Let's begin with the surface that the binder came to cover. Our target was a DUF222 domain-containing protein from Actinoplanes, possibly a single domain of it. The site was mostly helical, mixing charged and hydrophobic side chains, and it took in a stretch of loop near the N-terminus.

Here is the target sequence: MLNATNQTAPTIAPAHAHLLAELARIRRVLDVLPLPDDTAAKAHQEISETEVALLEADPDRRRITGCLERLALALAASGALDHAGQALSAPLESLAGWLGDSGQSVRDLVGPR

The binder was an antibody Fv, and it started out like this: VH: QVQLKESGPGLVAPSQSLSITCTVSGFSIKFWDVNWVRQPPGKGLEWLGMIQTDGSPSYNSALKSRLSISKDNSKSQVFLKMNSLHTDDTARYYCARQETLDIAYWGQGTTLTVSS VL: DIQMTQSPASLSASVGETVTITCRASGNIGFFLAWYQQKQGKSPQLLVYYAFLLADGVPSRFSGSGSGTQYSLKINSLQPEDFGSYYCQHLTESPATFGGGTKLEIK

Predicted structure:
Amino acid sequence: MLNATNQTAPTIAPAHAHLLAELARIRRVLDVLPLPDDTAAKAHQEISETEVALLEADPDRRRITGCLERLALALAASGALDHAGQALSAPLESLAGWLGDSGQSVRDLVGPR
Amino acid sequence: QVQLKESGPGLVAPSQSLSITCTVSGFSIKFWDVNWVRQPPGKGLEWLGMIQTDGSPSYNSALKSRLSISKDNSKSQVFLKMNSLHTDDTARYYCARQETLDIAYWGQGTTLTVSS
Amino acid sequence: DIQMTQSPASLSASVGETVTITCRASGNIGFFLAWYQQKQGKSPQLLVYYAFLLADGVPSRFSGSGSGTQYSLKINSLQPEDFGSYYCQHLTESPATFGGGTKLEIK
Repeated sequence: MLNATNQTAPTIAPAHAHLLAELARIRRVLDVLPLPDDTAAKAHQEISETEVALLEADPDRRRITGCLERLALALAASGALDHAGQALSAPLESLAGWLGDSGQSVRDLVGPR
Repeated sequence: QVQLKESGPGLVAPSQSLSITCTVSGFSIKFWDVNWVRQPPGKGLEWLGMIQTDGSPSYNSALKSRLSISKDNSKSQVFLKMNSLHTDDTARYYCARQETLDIAYWGQGTTLTVSS
Repeated sequence: DIQMTQSPASLSASVGETVTITCRASGNIGFFLAWYQQKQGKSPQLLVYYAFLLADGVPSRFSGSGSGTQYSLKINSLQPEDFGSYYCQHLTESPATFGGGTKLEIK
């Protein structure tokens, strides 16, 4: 179970709460993709770390960028981005858009190949 | 497709034990936590417990002494056991996949009747 | 443990009306709240997560709101398919308790 008791839970919804929905979409796509077990485990781990970071009152953009880069690399290396197309690239691009200039490395990984 | 399906004995006498099996398909319980929820006839939903990806269970504190949750990753099965049944344990029992912020995927449920 | 108090327990309304269902938590749950709809004889279905985000396919006449310990589900312009039972649930920690439910009936 996601533990939101990291004691800094916000009293006002984070401005970026919609990004949690994008991560949920990625998780659901992973359910239907034929991924190696180690790739699936890595992808789920990086998504979970991103969710934790997004739930903080002051999200650490460098940590989130790192998680999304590692996620995108794992999915690219496995062929999942080619196989799933926009079902994976669209939510990753949305998350990269929130990062602004810091998200360029993520956009480079999920863009036209 | 993500699917969960509960199967159990249907009818059990008081003081006996319940075993219900949740069989899943379309996802791996290596990567998803699973909840157990019950609903007595005409009443609300009651969270019973859950099992984490690493096999660690958590339980409703009021029922903890009677509950045991375990799983077998290779069989794609999660197990609920409940001892010392009472007629008040008559309910529909659900297993459901834990999402980050919700429980979106539910089994159809299986009915347990506890009666002499 | 965090307890959820849901009100009202039952509600009668006509098609086209707007209704609001409320949940109160015994402690701060920080938007980790979901709303479910359950039709007679069916499994619960997710409507709202993180207090205000609509699940896929849920019509925009549903909306969630609230913060801290008090949350609401609002249904605008009730349709015939909206009648049934509604539950809130916190997902802050174990045990992830449910509200007592609200039965929404046609007037």

I'll call the antibody's residues heavy or light, numbered sequentially along each chain instead of by an antibody scheme. Every structure and outcome here reflects a computational view of the interface, not a laboratory measurement. A script chose the mutations, and each mutant was built on and compared with the best design so far, which I'll call the reference. The first reference was the starting design, which could not be placed on the target with any confidence.

## Mutant 1: heavy T100E

The predicted effect of heavy T100E on affinity was detrimental. In CDR-H3, a small hydroxyl-bearing side chain gave way to a longer, negatively charged one. Neither version had a reliable pose, so I can't point to a contact that explains the loss. The threonine stayed.

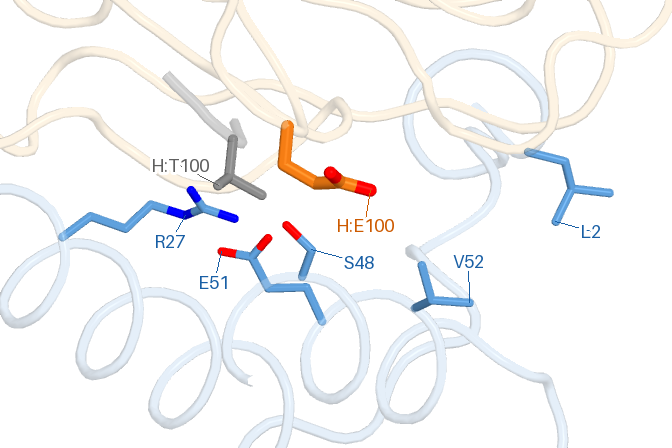
Heavy T100E, with the old side chain in gray, the new one in orange, and target residues including R27, S48 and E51 in blue. Throughout, dashed lines are the polar contacts of just the one model drawn; the discussion ignores those that don't recur across predictions.

## Mutant 2: light L53F

With light L53F, the modelled binder appeared to hold the target less tightly. This CDR-L2 position remained hydrophobic but traded a branched side chain for a larger, flat ring. Shape may have mattered, although the placement was too uncertain to say, and the leucine was kept.

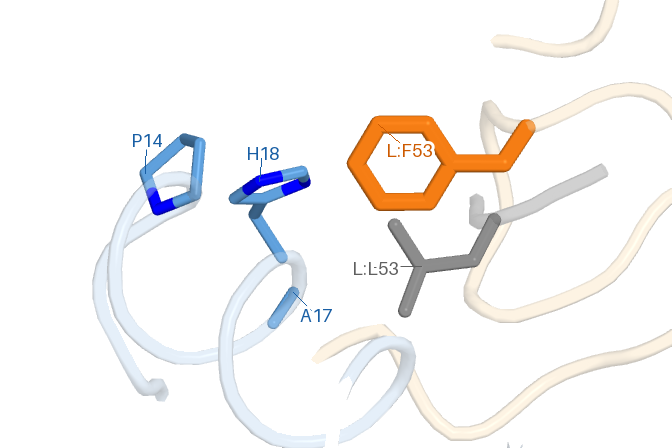
Light L53F with target residues P14, A17 and H18.

## Mutant 3: light F31Y/T92N

Predicted engagement of the target by the light F31Y/T92N mutant waned. One mutation added a hydroxyl to a CDR-L1 ring, and the other put an amide into CDR-L3. With two changes at once and no trustworthy contacts, we can't assign the blame. Both were dropped.

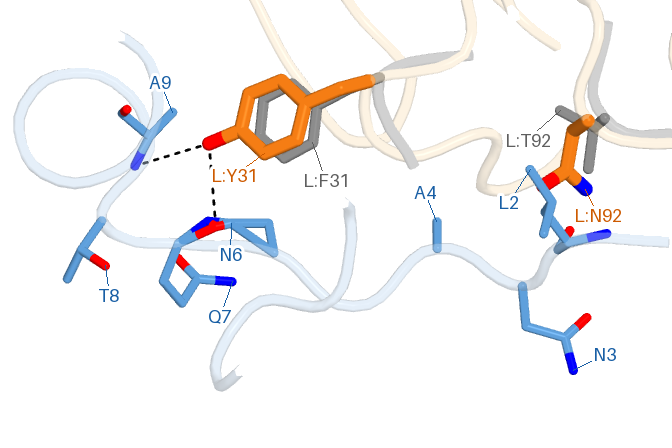
Light F31Y/T92N, with the old binder laid onto the new pose, beside target residues including L2, A4, Q7 and A9.

## Mutant 4: heavy E99D/light L53R

The computed effect of heavy E99D/light L53R on binding was detrimental. An acidic side chain in CDR-H3 became one carbon shorter, while a CDR-L2 leucine became a positively charged arginine. The pose remained unresolved, so either could have been responsible, and neither went forward.

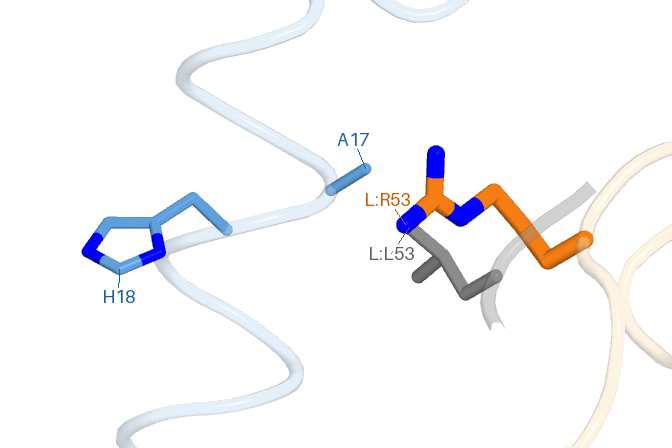
Light L53R with target residues A17 and H18.

## Mutant 5: heavy Q98L

The prediction for heavy Q98L was weaker binding. Near the base of CDR-H3, leucine replaced an amide capable of hydrogen bonding. No dependable structure told us whether that amide had a partner, and the reference stood.

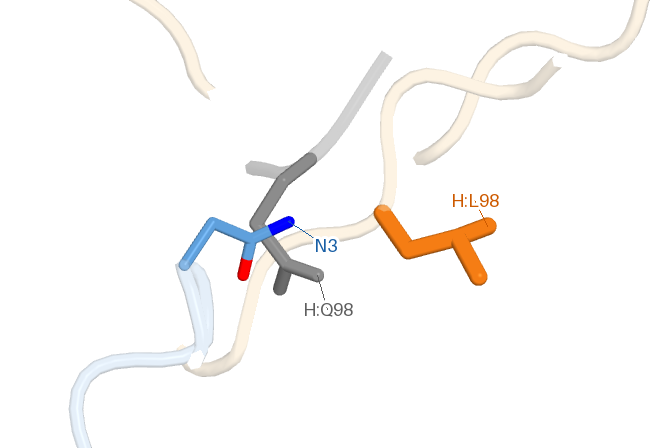
Heavy Q98L near target N3, with the old binder laid onto the new pose.

## Mutant 6: light Y50F

For light Y50F, the expected effect on affinity was unfavorable. This mutation kept the aromatic ring in CDR-L2 and removed only its hydroxyl. The lost bulk or polarity might have counted, but there were no credible contacts to check that against. Tyrosine remained.

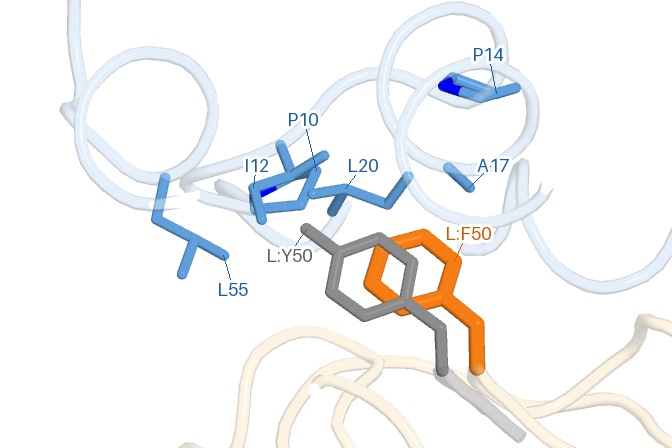
Light Y50F with target residues including P10, I12, L20 and L55.

## Mutant 7: heavy R97E/light F31L

With heavy R97E/light F31L, the antibody was predicted to bind less tightly. The pair reversed a charge at the start of CDR-H3 and took an aromatic ring out of CDR-L1. The binding geometry was still unsettled, their effects couldn't be separated, and both were discarded.

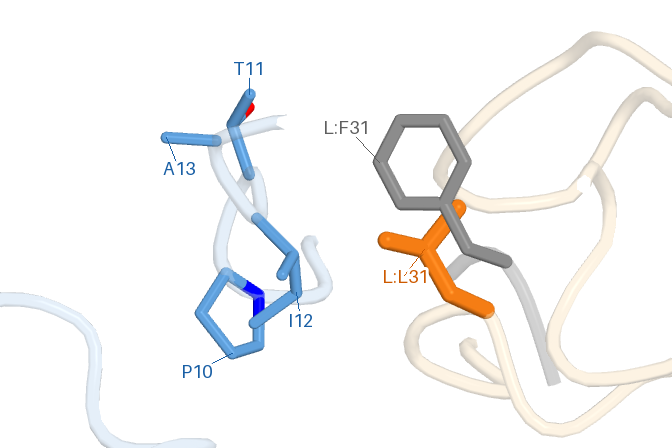
Light F31L with target residues P10, T11, I12 and A13.

## Mutant 8: heavy R97N

Modelled engagement of the target by the heavy R97N mutant weakened. Here the arginine alone was replaced, by a shorter, neutral residue. That suggested its charge or reach was useful, though no firm pose backed the idea. The starting design was still our reference.

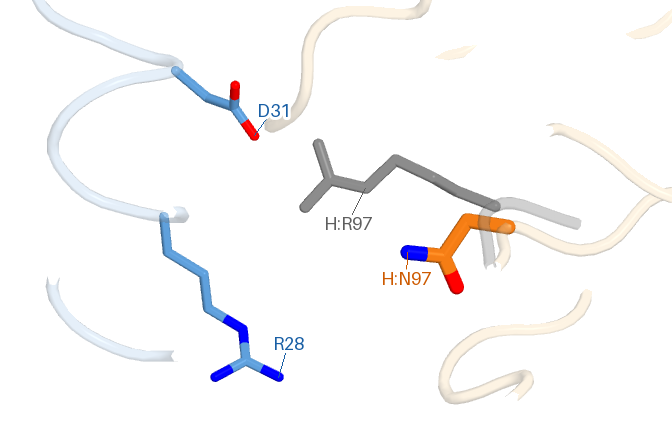
Heavy R97N with target residues R28 and D31.

## Mutant 9: heavy W32F/light Y50W

The effect of heavy W32F/light Y50W on predicted binding was strongly favorable. Where the reference had no reliable placement, we now had a defined interface. Heavy F32, in CDR-H1, lay against target R27 and H44, while light W50, in CDR-L2, rested on target L55.

Notice that one ring shrank and the other grew. Phenylalanine may have fitted beside the arginine and histidine more easily than tryptophan, and the new indole may have offered the leucine a broader hydrophobic face. Neither mutation was tested alone, so the credit belongs to the pair, and this mutant became the reference.

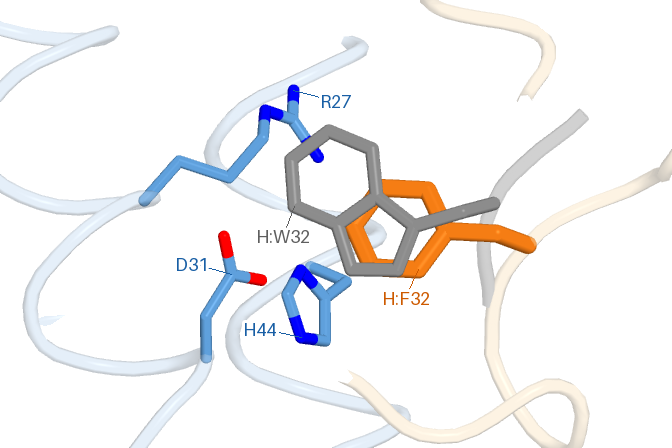
Heavy W32F with target residues R27, D31 and H44.

## Mutant 10: light L53R

On this prediction, light L53R made binding far weaker. In the reference, the leucine only grazed target I12, A17, L20 and L55, and with arginine the antibody could no longer be placed reliably. All of those neighbors were nonpolar, so a long, charged side chain was plausibly a poor match. The mutation was rejected.

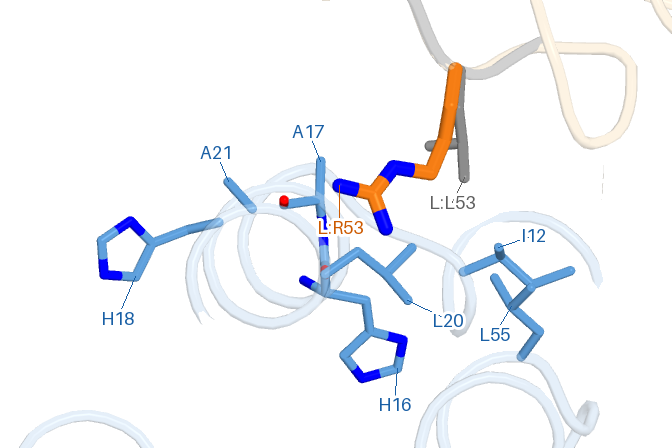
Light L53R, laid onto the earlier design's pose, with target residues including I12, A17, L20 and L55.

## Mutant 11: heavy Y105F/light L53M

The computed effect of heavy Y105F/light L53M on affinity was severely detrimental. Beforehand, heavy Y105 in CDR-H3 had just brushed target R28, and light L53 had sat at the edge of that nonpolar patch. Afterward there was no dependable pose. This mutant alone couldn't tell us which change did the harm, and neither was kept.

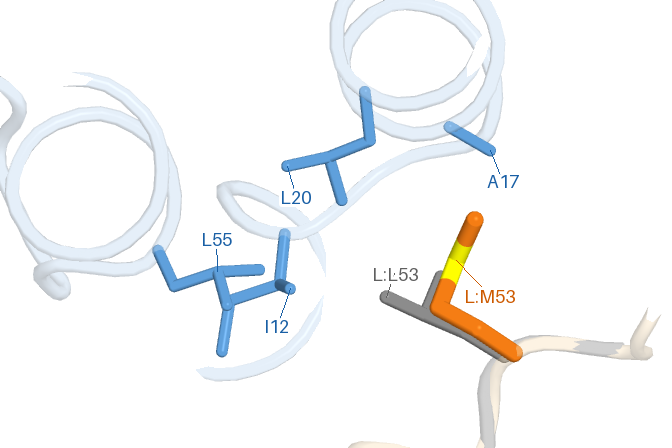
Light L53M, laid onto the earlier design's pose, with target residues I12, A17, L20 and L55.

## Mutant 12: light L53M

With light L53M alone, the modelled binder appeared to bind far less tightly. The leucine's glancing contacts again gave way to an uncertain placement, so this mutation was enough to account for the previous loss, leaving the effect of heavy Y105F unknown.

Methionine is hydrophobic too, and such faint contacts didn't explain so large a drop. Since phenylalanine, arginine and methionine had all lost to leucine, my inference is that its compact, branched shape mattered. Leucine stayed.

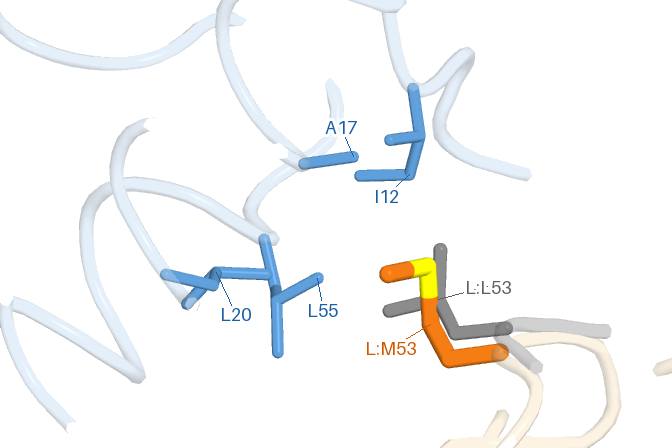
Light L53M with target residues I12, A17, L20 and L55.

## Mutant 13: heavy L101W

Predicted engagement of the target by the heavy L101W mutant fell sharply. This CDR-H3 leucine had nestled against target L55, and with tryptophan the pose became doubtful. Remember that light W50 also leaned on target L55, so there may have been no room for another large ring. The reference was unchanged.

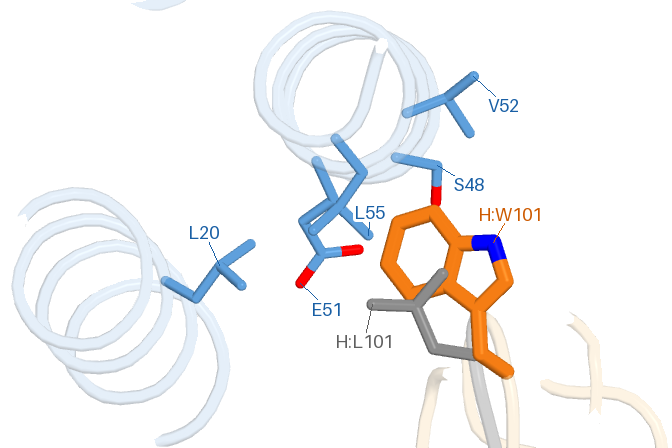
Heavy L101W, laid onto the earlier design's pose, with target residues including E51, V52 and L55.

## Mutant 14: light Y49F

The effect of light Y49F on computed binding was favorable. This framework residue, just before CDR-L2, made only marginal contact with target L20 both before and after. Elsewhere, heavy F31 lost its packing against target D37. Removing a hydroxyl near a leucine may have suited the nonpolar surroundings, but the contacts didn't explain the gain. The mutation was carried into the reference.

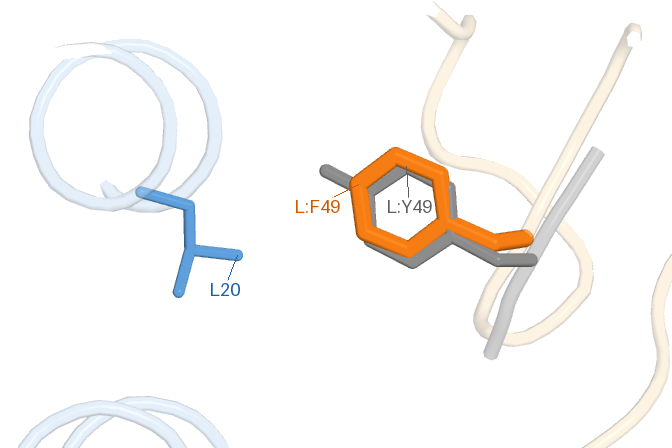
Light Y49F with target residue L20.

## Mutant 15: heavy F32Y

According to the prediction, heavy F32Y made binding stronger. The ring kept its contacts with target R27 and H44, and now also pressed against target D31 and formed a hydrogen bond to it. Tyrosine probably preserved the fit of a single ring while offering a hydroxyl to the carboxylate. This mutation was kept too.

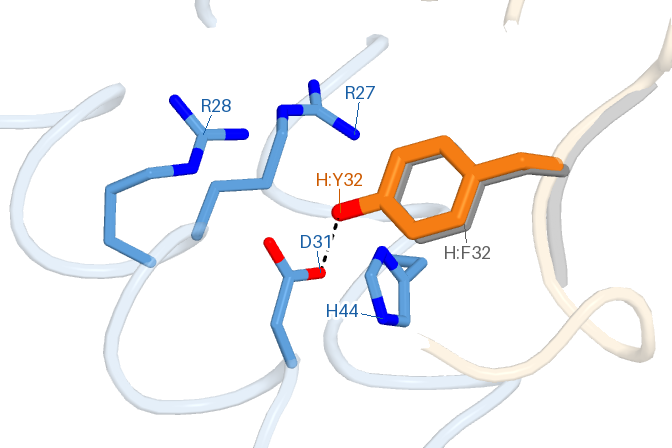
Heavy F32Y with target residues R27, R28, D31 and H44.

That brings us to the best design overall, which carried heavy W32Y and light Y49F/Y50W: VH: QVQLKESGPGLVAPSQSLSITCTVSGFSIKFYDVNWVRQPPGKGLEWLGMIQTDGSPSYNSALKSRLSISKDNSKSQVFLKMNSLHTDDTARYYCARQETLDIAYWGQGTTLTVSS VL: DIQMTQSPASLSASVGETVTITCRASGNIGFFLAWYQQKQGKSPQLLVFWAFLLADGVPSRFSGSGSGTQYSLKINSLQPEDFGSYYCQHLTESPATFGGGTKLEIK

It was predicted to bind far better than the starting design, and its interface was modelled with confidence.

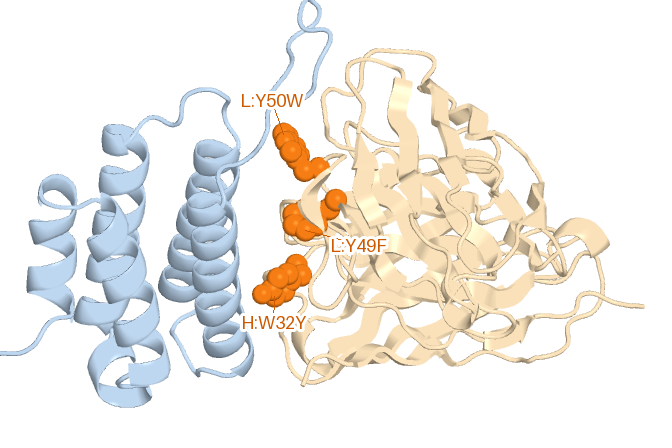
The whole final complex, with the target in pale blue, the binder in pale orange, and heavy W32Y and light Y49F/Y50W as orange spheres.

So what did this target want from a binder? On its charged helical surface, the predictions favored a single aromatic ring at heavy 32, best of all a tyrosine reaching target D31. Around it sat complementary charges, with salt bridges from heavy K30 to target D37, heavy R97 to target D31, and heavy E99 to target R27 and R28, although heavy R97 also lay close to the like charge of target R28. Heavy F27 met target D31, and heavy F31 covered target A40, A41, H44 and, once again, D37. The small, polar heavy T100 hydrogen-bonded to target S48 and E51.

On the nonpolar side, the favored design held target L55 with leucine at heavy 101 and tryptophan at light 50, and had phenylalanine at light 49. Hydrophobic side chains covered the target's loop, with light F31 on its A9 and P10, light F52 on its P10 and I12, and light L53 on its I12. Several of these roles came from the final model alone, without a mutation to isolate them.

As for what to avoid, the predictions argued against tryptophan at heavy 101 and against replacing light L53, even with another hydrophobic residue. More tentatively, because those poses were uncertain, they also disfavored glutamate at heavy 100, leucine at heavy 98, phenylalanine at light 50 and giving up the arginine at heavy 97.